The target was an HTH APSES-type domain-containing protein from Agaricomycetes, possibly a single domain of it: MSAQPSEQSTSGPRFRPYASPNHHVTKGRYITSNDPRGYIPVYEYPLNGQWIMLDMDDGYVLWTGIWKALGNNKADIVKIVDSQPDLAPRLRRVRGGYLKIQGTWMPYEIALRLARRVAWPIRHDLVPLFG

The starting design was a 79-residue minibinder: NVLSEEEQAFIFKIKILQFLKFLEERIAFGGLSSKSIKKLRKVIKKFKKKLKKAKNKKQYKKVLSKLKMEGYLILVENQ

The site combined helical target residues, including Trp67, Ile80, Leu114, Arg116, Arg117 and Val118, with loop residues such as Asn72, Gln84, Trp120 and Pro121. The binder faced it with its first and third helices and adjoining loops. All structures and outcomes here were computed, not measured, and real binding may differ.

Each step altered the running best, initially the starting design, and substitutions were carried forward only where stated. Residues belong to the binder unless assigned to the target.

Step 1 introduced p.Glu25Phe in the first helix, where glutamate only grazed target Trp120. The modelled interface deteriorated sharply. Phenylalanine packed against that tryptophan, but Phe22 lost contact with it and Arg26 lost its hydrogen bond to the target Arg116 backbone. The new ring may have crowded its neighbors.

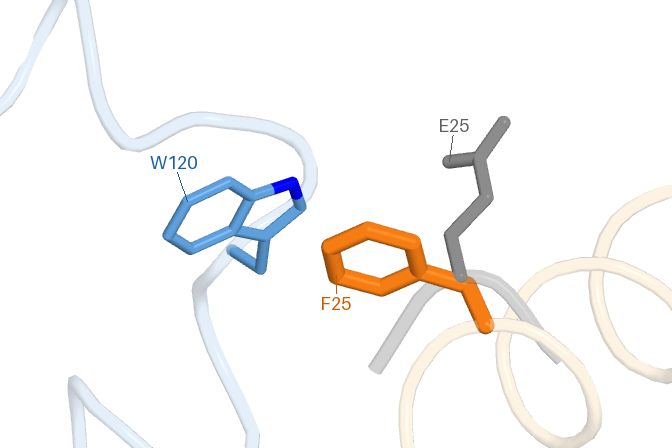
The p.Glu25Phe substitution beside target Trp120, with the old side chain gray, the new one orange and target residues blue. Throughout, dashed lines are the polar contacts of just the one model drawn; the text counts only contacts that most of the models share.

In step 2, p.Leu75Met replaced a third-helix leucine that lay against target Val118 and hydrogen-bonded through its backbone to target Arg117. This was computed to be highly unfavorable. Methionine scarcely reached either residue, and Arg26 again lost its bond to target Arg116. A flexible, unbranched chain perhaps seated the helix less well.

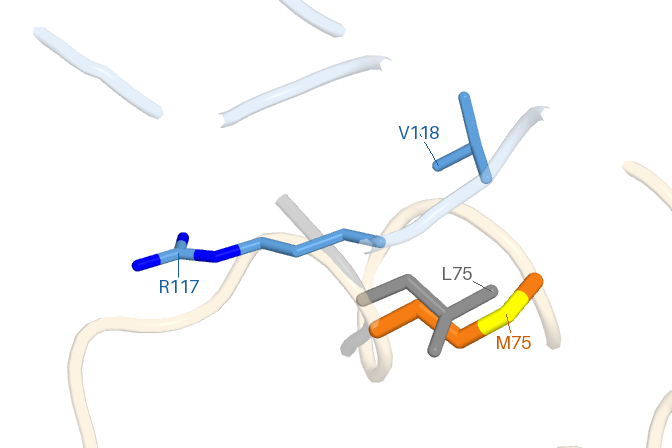
Position 75 with p.Leu75Met, near target Arg117 and Val118.

Step 3, p.Phe22Tyr, added a hydroxyl to a first-helix ring resting on target Val118, Trp120 and Pro121. It was predicted to destabilize the complex greatly. Tyrosine lost target Val118, while Leu75 and Arg26 each lost a hydrogen bond, suggesting that this nonpolar patch accommodated the hydroxyl poorly.

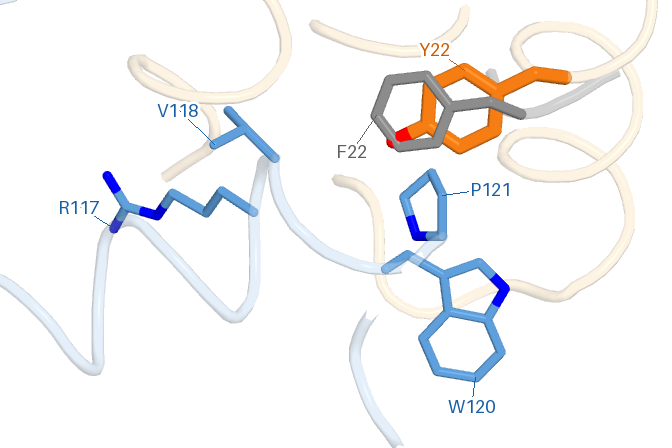
The p.Phe22Tyr substitution with target Arg117, Val118, Trp120 and Pro121.

Step 4 paired p.Lys68Asn with p.Gln79Ala. Lys68, in the third helix, hydrogen-bonded to target Gly71 and Asn72; the terminal Gln79 brushed target Arg117. The modelled interface was essentially unchanged. Asparagine gave up the lysine's bonds and alanine packed on target Arg117, so either those bonds mattered little or the effects offset each other.

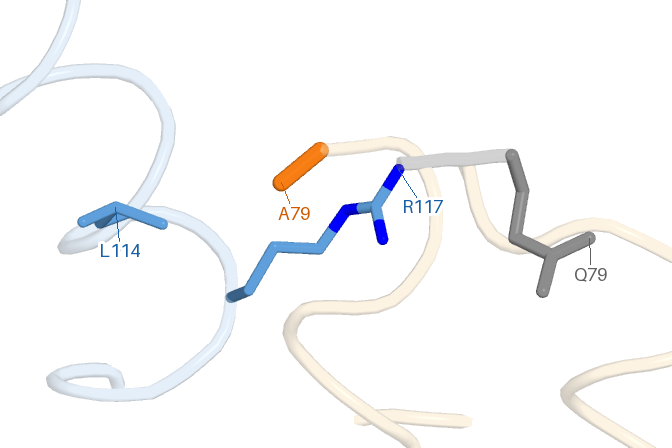
The p.Gln79Ala substitution near target Leu114 and Arg117, with the old binder overlaid on the new pose.

Step 5 combined p.Phe22Ile, at the ring tested earlier, with p.Val76Thr, at a third-helix valine touching target Ile80, Gln84 and Leu114. The pair was computed to be unfavorable. Threonine gained hydrogen bonds to target Gln84, but isoleucine retained only target Pro121. Lost aromatic packing was a plausible cause, although neither substitution was tested alone.

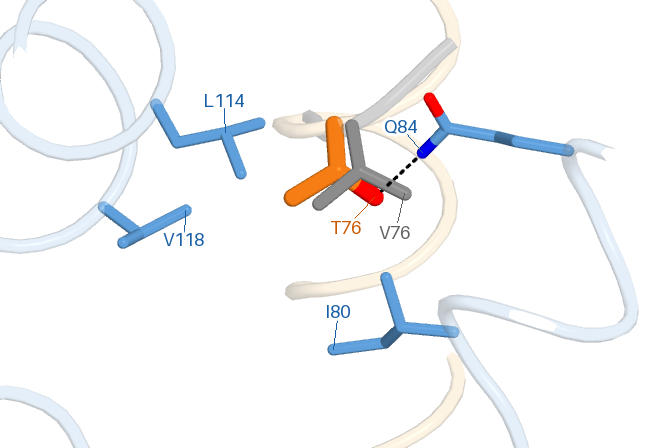
The p.Val76Thr substitution among target Ile80, Gln84, Leu114 and Val118.

Step 6 made p.Tyr72Asn and p.Asn78Tyr. The third-helix tyrosine packed on target Trp67, Asn72, Ile80 and Val118, also hydrogen-bonding to target Asn72; Asn78, in the tail, skimmed target Gln84 and Asp86. Predicted stability hardly moved. The smaller residue 72 kept only target Trp67 and Val118, while Tyr78 packed and hydrogen-bonded with target Gln84, possibly compensating.

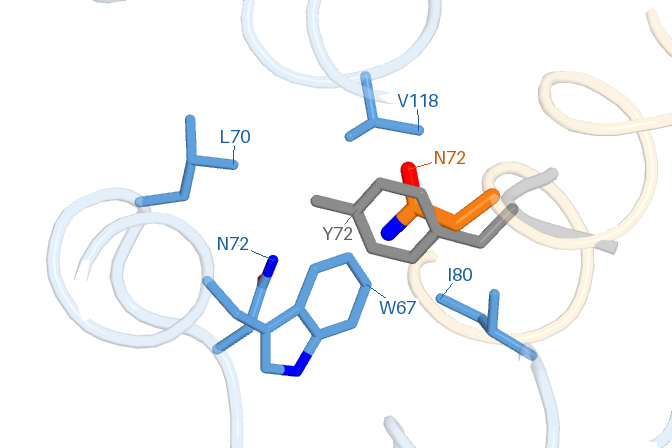
Position 72 with p.Tyr72Asn, beside target Trp67, Leu70, Asn72, Ile80 and Val118.

In step 7, p.Arg26Asp reversed the charge of a first-helix residue that hydrogen-bonded to the backbone of target Arg116 and Arg117 and lay against target Arg117 and Trp120. The substitution was computed to be strongly unfavorable, and no reliable pose emerged. Aspartate is short and cannot donate side-chain hydrogen bonds to backbone carbonyls, which probably removed an anchor.

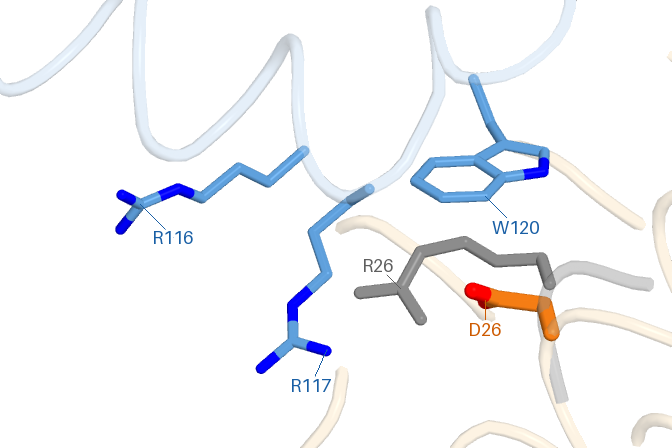
The p.Arg26Asp substitution near target Arg116, Arg117 and Trp120.

Step 8 joined p.Leu23Val, at a first-helix position without persistent target contact, to p.Val76Ile, facing target Ile80, Gln84 and Leu114. The modelled interface improved, and both substitutions entered the running best. Val23 remained off the interface; Ile76 kept the packing and added a backbone hydrogen bond to target Gln84. Its extra carbon may have filled space, but the credit could not be divided.

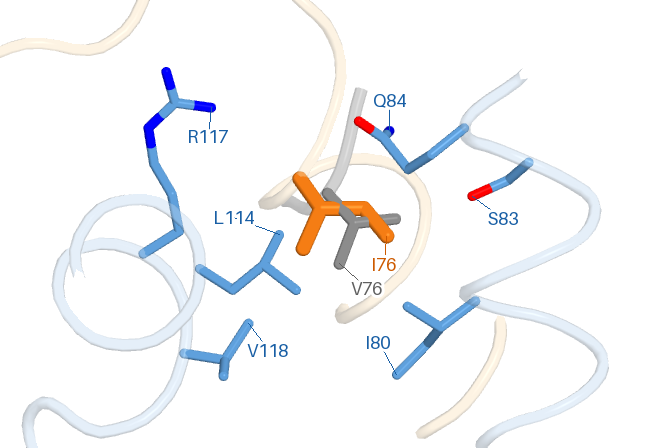
The p.Val76Ile substitution amid target Ile80, Ser83, Gln84, Leu114, Arg117 and Val118.

Step 9 tested p.Arg26Lys with p.Leu73Tyr. Arg26 now bonded to the target Arg116 backbone and lay against target Arg117 despite their like charges; Leu73, in the third helix, grazed target Lys79, Ile80 and Ser83. Together the substitutions were predicted to destabilize the complex. Lysine preserved the bond and tyrosine remained peripheral, but Phe22 and Phe29 both left target Trp120, a likely cost attributable to either substitution.

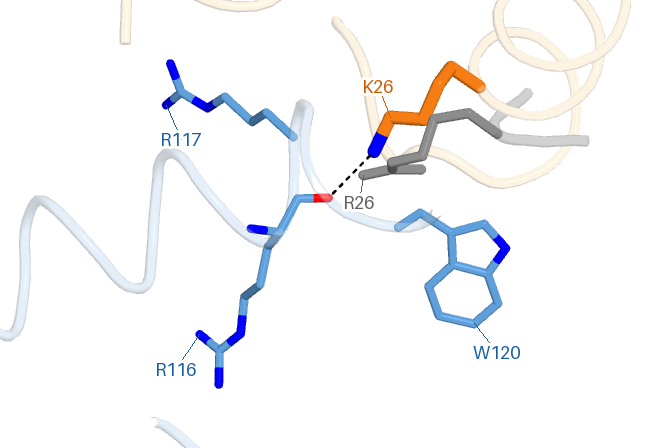
Position 26 with p.Arg26Lys, beside target Arg116, Arg117 and Trp120.

In step 10, p.Gln79Met replaced the terminal glutamine, which by then packed on target Arg117. This was predicted to stabilize the complex and was carried forward. Methionine lay against target Arg113 and Leu114, with a backbone hydrogen bond to the former. Its nonpolar chain probably suited the leucine and the arginine's hydrocarbon stem. Elsewhere, Glu25 now packed and hydrogen-bonded with target Trp120, and Leu32 packed on target Arg117.

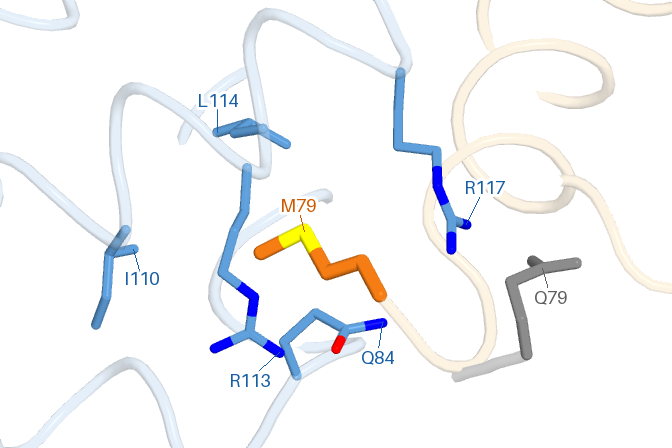
The p.Gln79Met substitution near target Gln84, Ile110, Arg113, Leu114 and Arg117, with the old binder overlaid on the new pose.

Step 11 applied p.Leu75Thr and p.Met79Leu to residues whose backbones bonded to target Arg117 and Arg113, respectively. The modelled interface deteriorated. Both bonds survived and Leu79 touched more of the target, although Glu25 stopped packing on target Trp120. The contacts offered no clear explanation.

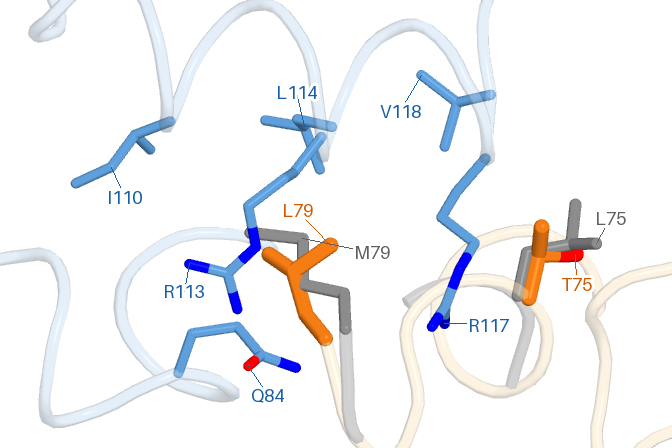
The p.Met79Leu and p.Leu75Thr substitutions with target Gln84, Ile110, Arg113, Leu114, Arg117 and Val118.

Step 12, p.Leu75Lys, placed a positive charge on the residue whose backbone held target Arg117. It was predicted to destabilize the complex severely, leaving no trustworthy pose. Repulsion from that arginine may have contributed, but uncharged methionine had also fared badly, pointing to a need for leucine's shape.

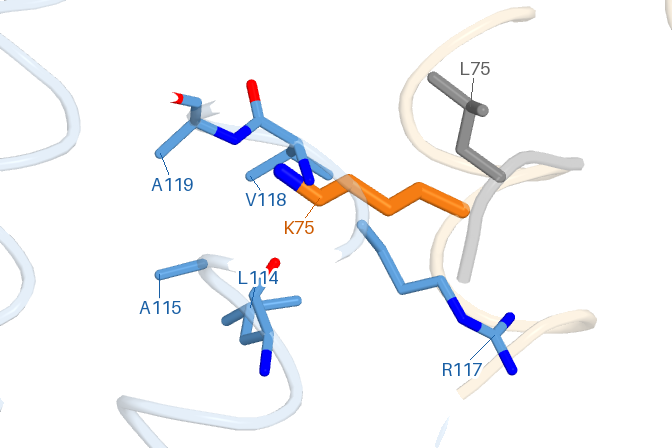
The p.Leu75Lys variant overlaid on the earlier pose, near target Leu114, Ala115, Arg117, Val118 and Ala119.

Step 13 made p.Arg26His at the arginine bonded to the target Arg116 backbone. The result was computed to be very unfavorable. Histidine bonded to the target Arg117 backbone instead, and Glu25 lost its packing on target Trp120. The shorter side chain apparently lacked the reach of the original.

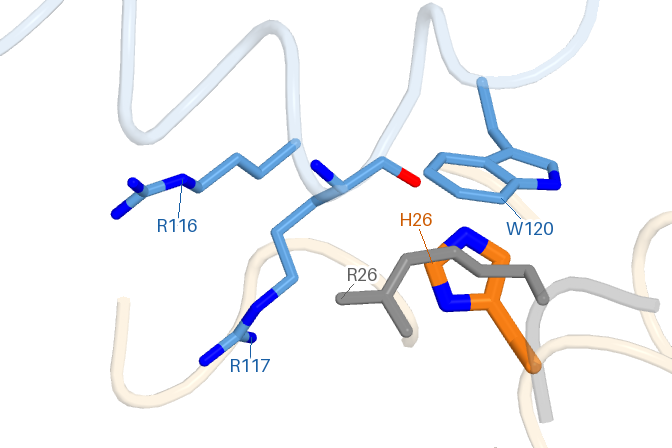
The p.Arg26His substitution beside target Arg116, Arg117 and Trp120.

Step 14 combined p.Val2Asn, in a loop without lasting target contact, with p.Ile76Val, against target Ile80, Gln84 and Leu114. The pair was computed to be roughly neutral. Asn2 stayed off the interface, and valine kept all of isoleucine's contacts, including the backbone bond. This cast doubt on the extra carbon as the explanation for step 8.

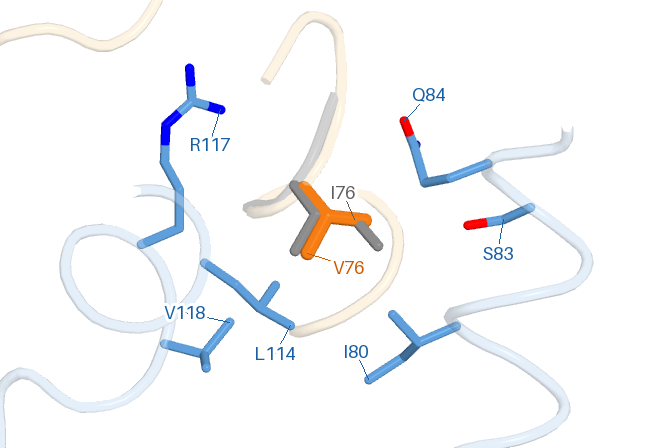
The p.Ile76Val substitution amid target Ile80, Ser83, Gln84, Leu114, Arg117 and Val118.

In step 15, p.Glu25Met replaced the glutamate bonded to target Trp120, and p.Gly31Met replaced a loop glycine just touching target Arg117. A less stable complex was predicted. Met25 kept the packing without the hydrogen bond, Met31 found no consistent partner, and Arg26 shifted its bond from target Arg116 to Arg117. The lost bonds or reduced loop flexibility could have been responsible.

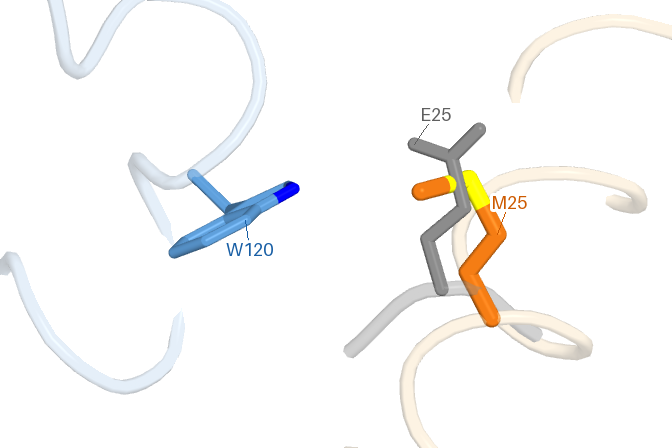
Position 25 with p.Glu25Met, beside target Trp120.

Step 16 brought together p.Glu25Lys, beside target Trp120, and p.Met79Trp, against target Arg113 and Leu114. The modelled interface deteriorated. Trp79 spread across target Gln84, Leu87, Ile110, Arg113 and Arg117, whereas Lys25 barely met target Trp120. The broader terminal contact may have failed to repay the glutamate's loss, or may itself have fitted poorly.

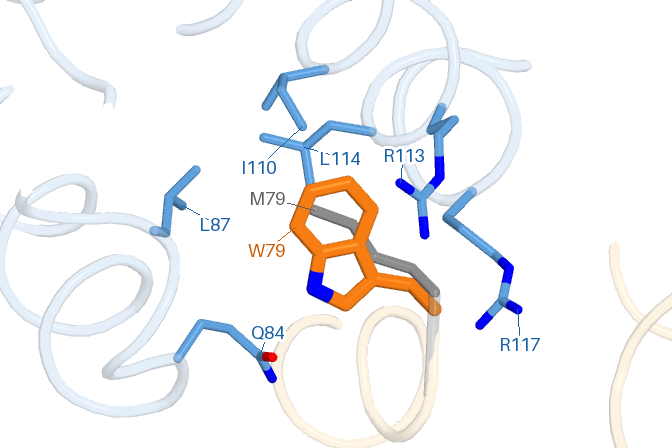
The p.Met79Trp substitution among target Gln84, Leu87, Ile110, Arg113, Leu114 and Arg117.

Step 17 applied p.Arg26Asp to the updated running best, where arginine still bonded to target Arg116 and sat near the positive target Arg117. The computed effect was again strongly unfavorable. Aspartate formed a salt bridge with target Arg117, but the backbone bond vanished, and Glu25 and Phe29 lost target Trp120. Charge pairing seemed a poor exchange for that network.

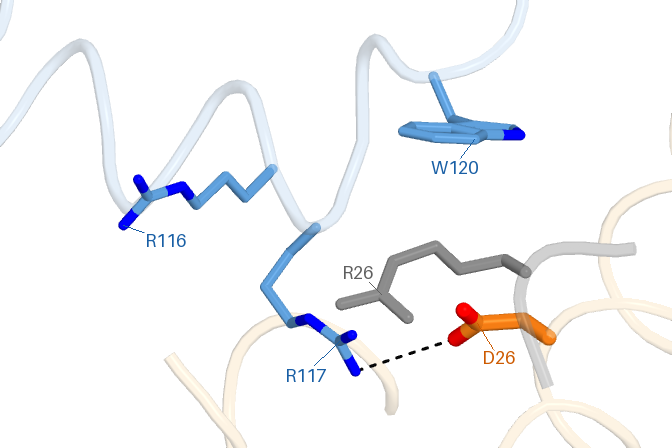
Position 26 with p.Arg26Asp, near target Arg116, Arg117 and Trp120.

Step 18 coupled p.Glu25Arg, at the partner of target Trp120, with p.Leu73Glu, at a leucine skimming target Lys79 and Ser83. The modelled interface deteriorated markedly. Arg25 hardly touched the tryptophan, Glu73 made no stable contact, and Ile76 lost its bond to target Gln84. As with the other replacements at position 25, losing glutamate may have contributed, though Glu73 could share the blame.

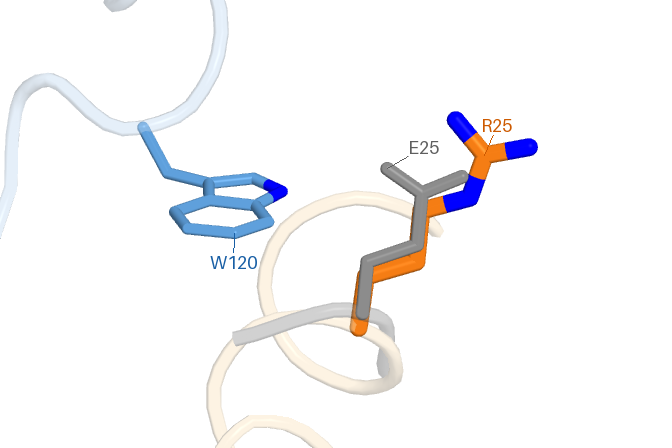
The p.Glu25Arg substitution beside target Trp120.

The best design overall came from step 10 and carried p.Leu23Val, p.Val76Ile and p.Gln79Met. It was predicted to form a much more stable complex than the starting design, with a confidently modelled interface. Its sequence was: NVLSEEEQAFIFKIKILQFLKFVEERIAFGGLSSKSIKKLRKVIKKFKKKLKKAKNKKQYKKVLSKLKMEGYLILIENM

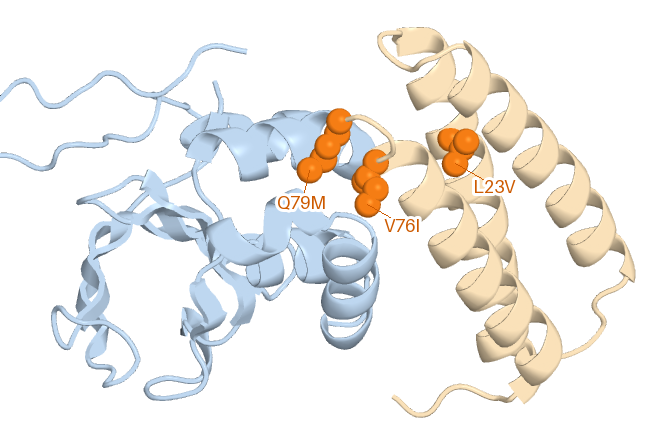
The whole final complex, with the target pale blue, the binder pale orange and side chains differing from the start as orange spheres.

For this target, the predictions favored a first helix with phenylalanine at 22 on the target's Val118, Trp120 and Pro121 patch, glutamate at 25 to hydrogen-bond with target Trp120, and Phe29 packed alongside. Position 26 called for arginine, a long donor reaching the target Arg116 backbone. In the third helix they favored leucine at 75, with its backbone bonded to target Arg117, and isoleucine or valine at 76 against target Ile80 and Leu114. Methionine at 79 suited target Arg113 and Leu114. Lys68 and Tyr72 engaged target Asn72 but appeared more replaceable, on the evidence of paired substitutions only.

The predictions argued against a hydroxyl on the ring at 22, an aromatic residue at 25, short or acidic residues at 26, and methionine or lysine at 75. Positive charge at 25 was also suspect. New packing or a salt bridge was no assurance of a predicted gain, particularly when contacts around target Arg116 and Trp120 were lost.